The target is a glycosyl hydrolase family protein from rosids, possibly just one domain of it. Its binding site combines helical surface with neighboring loops.

Target sequence: MPILWKRTMLALLILSITPRKSDGELEQWCVADEQTPDDELQMALDWACGKGGADCSKIQVNQPCYLPNTVRDHASYAFNSYFQKFKHKGGSCYFKGAAIITELDPSHSSCQYEFHP

Starting nanobody sequence: QVQLQESGGGLEQAGDSLRLSCAASGLTSSTVGAGWFRQAPGKEREFVAYINWDSGSTYYTNSVKGRFTISRDNAKNTVYLQMNSLKPEDTAVYYCARGTGVYLSRTPEGYDYWGQGTQVTVSS

Numbering runs sequentially along each chain, not by an antibody scheme. All structures and binding effects described here are computed, and none has been measured.

The target's helices contribute Asp38, Asp39, Gln42, Met43, Leu45, Asp46, Cys49, Gly50, Ile59, Val71 and His74, and its loops add Cys56, Gln60, Val61, Tyr66, Asn69 and Thr70. Substitutions are always in the nanobody. Each variant is compared with the working design, the best so far, which is initially the starting sequence.

The first variant has phenylalanine in place of Leu104, a CDR3 residue whose backbone hydrogen-bonds to the target's Asp46. Predicted binding is much weaker. No reliable bound arrangement emerges, perhaps because the ring fits poorly where the loop meets the helix.

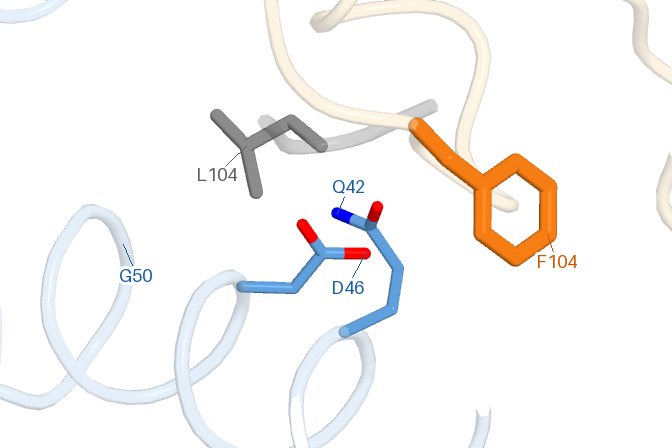
Phenylalanine in place of Leu104, overlaid on the earlier pose near target Gln42, Asp46 and Gly50, with the old side chain gray, the new orange and the target's residues blue. These views use one predicted model apiece and draw its polar contacts as dashes; the description keeps to bonds found in a majority of the models.

Next comes leucine in place of Tyr59, which lies in CDR2 against the target's Gln42. Predicted binding is much stronger, and this becomes the working design. The leucine touches Asp39, Gln42 and Met43, while the binder's Arg106 gains a salt bridge to Asp46 and a hydrogen bond to the Met43 backbone. The smaller side chain may let the nanobody settle closer along this helix.

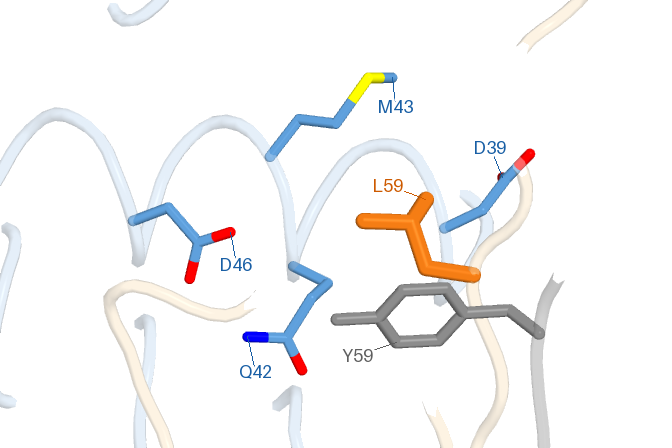
Leucine in place of Tyr59, with target Asp39, Gln42, Met43 and Asp46.

One variant combines glycine in place of Ser55, phenylalanine in place of Leu59, leucine in place of Val102 and phenylalanine in place of Tyr103. On the target, Ser55 grazes Asn69, Leu59 lies along the helix, and Val102 contacts Ile59, Tyr66 and His74, with backbone bonds to Gln42 and Gln60. Tyr103 nestles among Leu45, Cys49, Cys56, Ile59 and Gln60, hydrogen-bonding to the last. The result is far weaker predicted binding. The complex has no dependable placement; disturbed CDR3 packing is plausible, but no single substitution can be blamed.

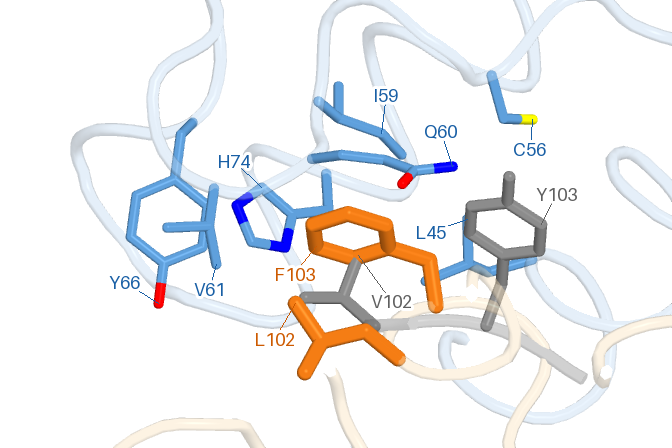
Phenylalanine in place of Tyr103 and leucine in place of Val102, with target Leu45, Cys56, Ile59, Gln60, Val61, Tyr66 and His74.

Within CDR3, consider serine in place of Gly101, phenylalanine in place of both Leu104 and Ser105, and lysine in place of Arg106. Gly101 skims the target's Gln60; the other three all bond to Asp46, and Arg106 also holds Met43. Predicted binding weakens sharply. Ser101 bonds to Gln60 and Phe104 keeps its backbone bond, but positions 105 and 106 let go of Asp46, and Val102 loses its bond to Gln42. The broken polar network probably outweighs the new contacts.

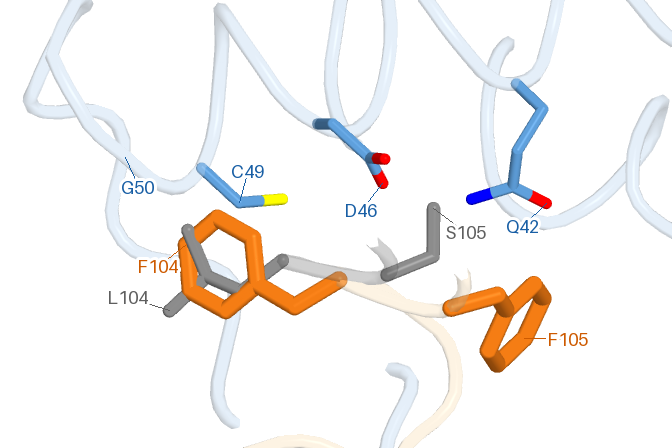
Phenylalanine in place of Leu104 and Ser105, with target Gln42, Asp46, Cys49 and Gly50.

With tyrosine in place of Arg106, the only residue changed is the one pairing with the target's Asp46 and bonding to the Met43 backbone. Predicted binding is weaker. The ring rests on both residues but makes neither polar link, suggesting that a positive hydrogen-bond donor suits this acidic surface better.

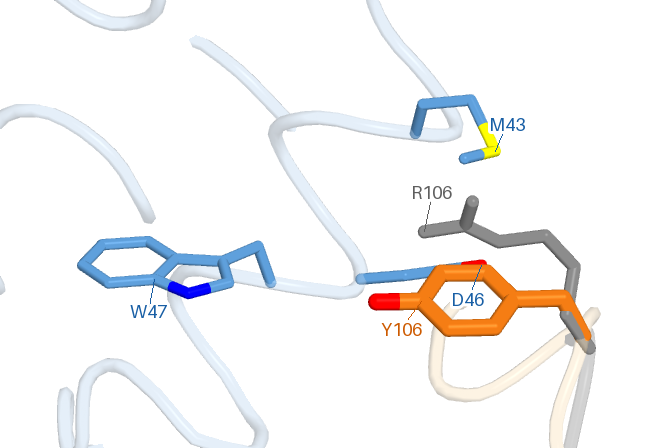
Tyrosine in place of Arg106, with target Met43, Asp46 and Trp47.

Glycine in place of Leu59 removes the side chain touching the target's Asp39, Gln42 and Met43. Predicted binding becomes much weaker, and the nanobody's position is uncertain. Glycine offers nothing to pack against the helix and may also loosen the binder's backbone.

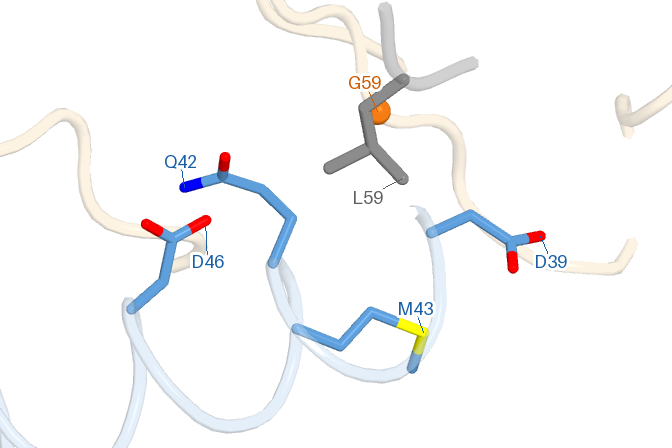
Glycine in place of Leu59, with target Asp39, Gln42, Met43 and Asp46.

Leucine in place of Tyr103 alters the residue lodged among the target's Leu45, Cys49, Cys56, Ile59 and Gln60. Here predicted binding is far weaker, with no convincing complex. Leucine is hydrophobic, but it probably cannot fill this pocket as the longer, flat tyrosine does.

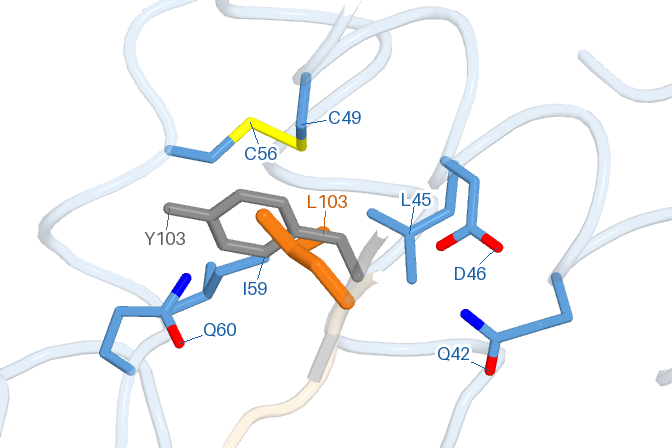
Leucine in place of Tyr103, with target Gln42, Leu45, Asp46, Cys49, Cys56, Ile59 and Gln60.

Valine in place of Leu104 revisits a position that bonds to the target's Asp46 through its backbone. Predicted binding is much weaker. That bond survives and valine touches Gln42, but three other contacts vanish: Ser105's backbone with Asp46, Tyr103's hydrogen bond with Gln60, and Leu59 with Asp39. Since both a larger and a smaller side chain fare poorly, leucine's shape may help position the loop.

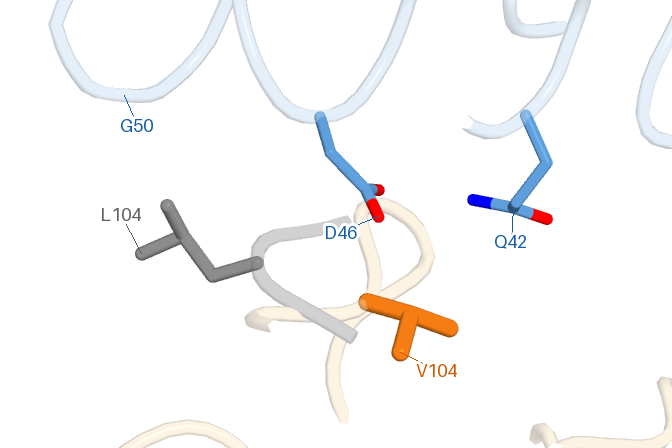
Valine in place of Leu104, with target Gln42, Asp46 and Gly50.

Another variant has leucine in place of Gly101, which only brushes the target's Gln60. Predicted binding is stronger, so the substitution joins the working design. The contacts do not explain this: leucine touches Gln60 just as lightly, and Tyr103 loses its hydrogen bond there. A less flexible loop is one possibility.

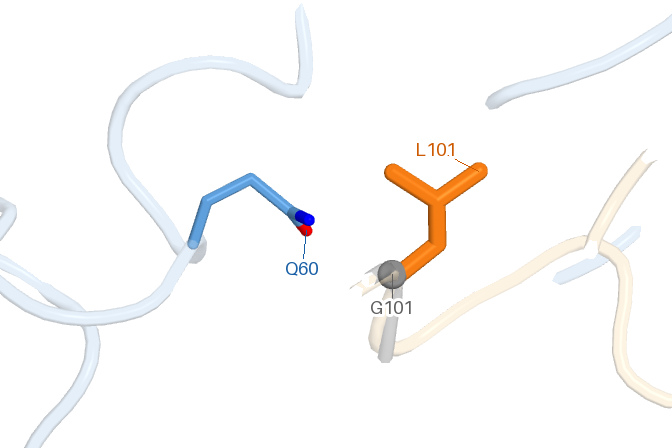
Leucine in place of Gly101, with target Gln60.

In CDR1, arginine in place of Gly33 changes a residue with no lasting target contact. Predicted binding is about the same, and the working design stays. Arginine makes no steady contact either. The binder's Tyr50 gains a hydrogen bond to Gln42 while its Asn52 loses one to Asn69, and the two may offset each other.

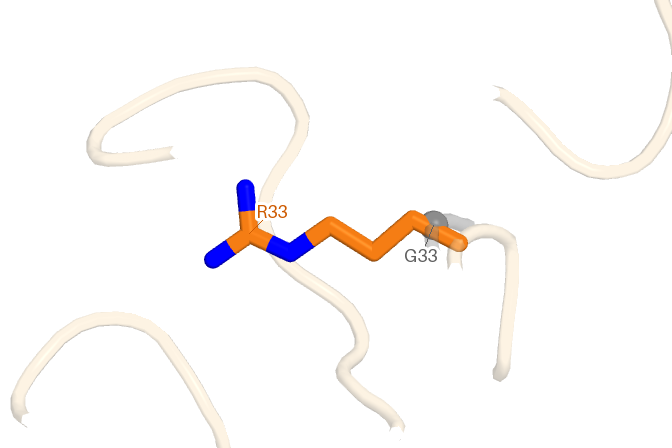
Arginine in place of Gly33, with no target residue close enough to draw.

Also in CDR1 is asparagine in place of Ser30, which now just reaches the target's Val61. Predicted binding hardly changes, and the substitution is not kept. Asparagine rests more fully on Val61, but a polar amide probably gains little from a hydrophobic neighbor.

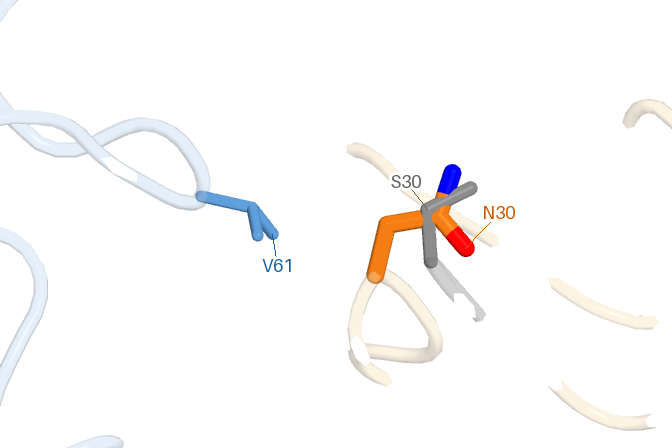
Asparagine in place of Ser30, with target Val61.

A broader variant has serine in place of Asn52, aspartate in place of Ser55, arginine in place of Ser57 and isoleucine in place of Leu101. Asn52 hydrogen-bonds to the target's Asn69, while the others lightly touch Asn69, Asp38 with Val71, and Gln60, respectively. Together they give weaker predicted binding. Arg57 bonds to Gln42 and contacts Val71, and Ile101 leans on Gln60, but Ser52 loses hold and Asp55 sits near the target's Asp38. Charge repulsion and the lost bond may both contribute.

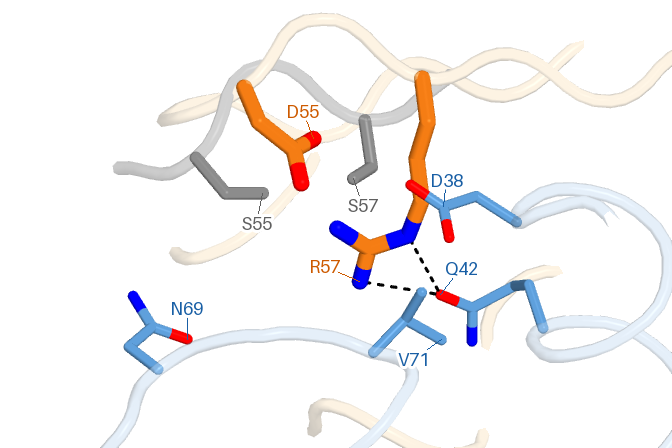
Arginine in place of Ser57 and aspartate in place of Ser55, with target Asp38, Gln42, Asn69 and Val71.

Now take phenylalanine in place of Ser105 on its own. The serine touches the target's Gln42 and bonds to Asp46 through both backbone and side chain. Predicted binding is much weaker, leaving no trustworthy pose. Phenylalanine lacks the hydroxyl and is probably too bulky for this close approach.

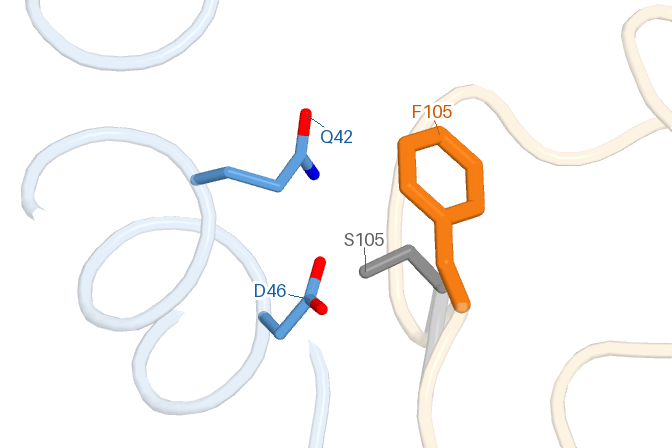
Phenylalanine in place of Ser105, with target Gln42 and Asp46.

Another combination is valine in place of Ser30, arginine in place of Leu101, isoleucine in place of Val102 and alanine in place of Ser105. The first two original residues graze the target's Val61 and Gln60; Val102 contacts Ile59, Tyr66 and His74, and Ser105 grips Asp46. Predicted binding is again far weaker. Val30 loses contact and Arg101 still only grazes Gln60. Ile102 keeps its backbone bonds but leaves Tyr66, which bonds to the binder's Asp54 instead. Ala105 loses the side-chain bond to Asp46, Arg106 its salt bridge, and Asn52 its bond to Asn69. A looser hold on Asp46 is a likely contributor, though nothing is isolated.

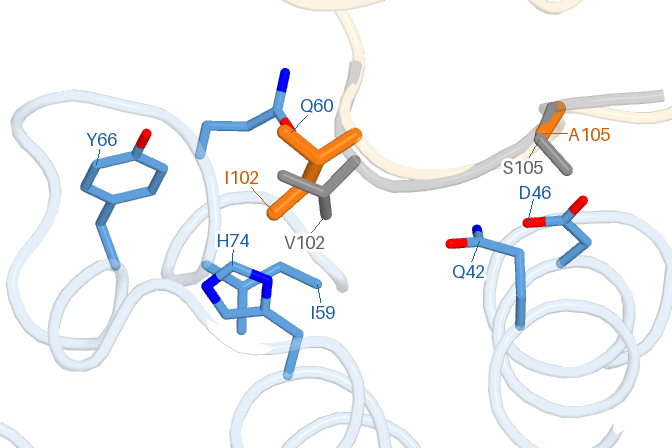
Isoleucine in place of Val102 and alanine in place of Ser105, with target Gln42, Asp46, Ile59, Gln60, Tyr66 and His74.

Consider also isoleucine in place of Thr31, arginine in place of Gly33, glycine in place of Ser55 and tyrosine in place of Leu59. Thr31 and Gly33 have no steady partners, Ser55 grazes the target's Asn69, and Leu59 touches Asp39, Gln42 and Met43. Predicted binding is stronger, and all four are adopted. Ile31 and Gly55 make no lasting contact, Arg33 brushes Gln42, and Tyr59 rests on Asp39. The binder's Asn52 switches from Asn69 to Gln42, and the Trp53 backbone bonds to Asn69. Asp54 loses its bond to Asn69 and approaches the like-charged Asp38, while Tyr103 leaves Gln60. A rearranged CDR2 may account for the gain, but no one substitution can take credit.

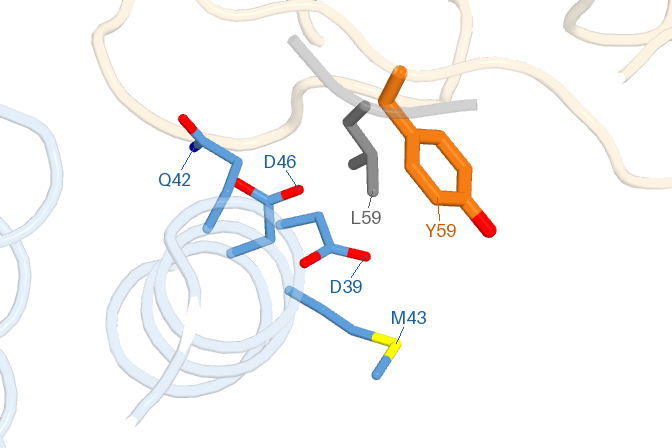
Tyrosine in place of Leu59, with target Asp39, Gln42, Met43 and Asp46.

This variant is the best overall, with much stronger predicted binding than the start and a confidently modelled interface. It carries Ile31, Arg33, Gly55 and Leu101, with position 59 back to tyrosine.

Final sequence: QVQLQESGGGLEQAGDSLRLSCAASGLTSSIVRAGWFRQAPGKEREFVAYINWDGGSTYYTNSVKGRFTISRDNAKNTVYLQMNSLKPEDTAVYYCARGTLVYLSRTPEGYDYWGQGTQVTVSS

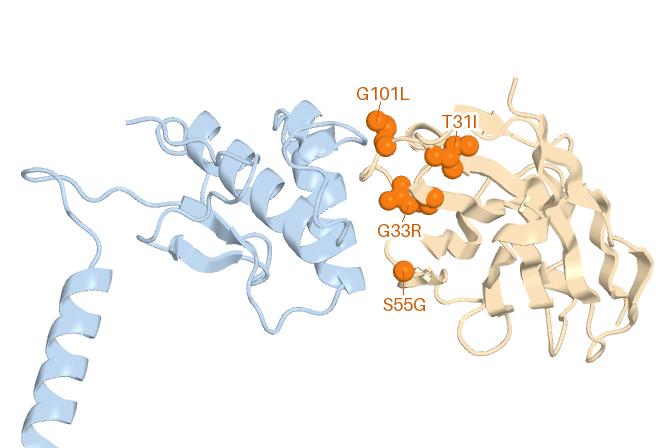
The final complex, with the target pale blue, the binder pale orange and side chains that differ from the start as orange spheres.

The predictions favor an interface carried by the binder's CDR3. They favor valine at 102 against the target's Ile59, Tyr66 and His74, although it was changed only in combinations, and tyrosine at 103 against Leu45, Cys49 and Cys56. Leucine at 104 and a small hydroxyl-bearing serine at 105 maintain the bonds to Asp46. Arginine suits 106, where it finally bonds to the Asp39 backbone and contacts Met43. Position 101 does better with leucine than glycine, and 59 needs a substantial side chain, leucine or tyrosine depending on its surroundings. The predictions argue against resizing 104, adding bulk at 105, shrinking 103 or stripping 59 to glycine and, more tentatively, against further negative charge near the target's Asp38.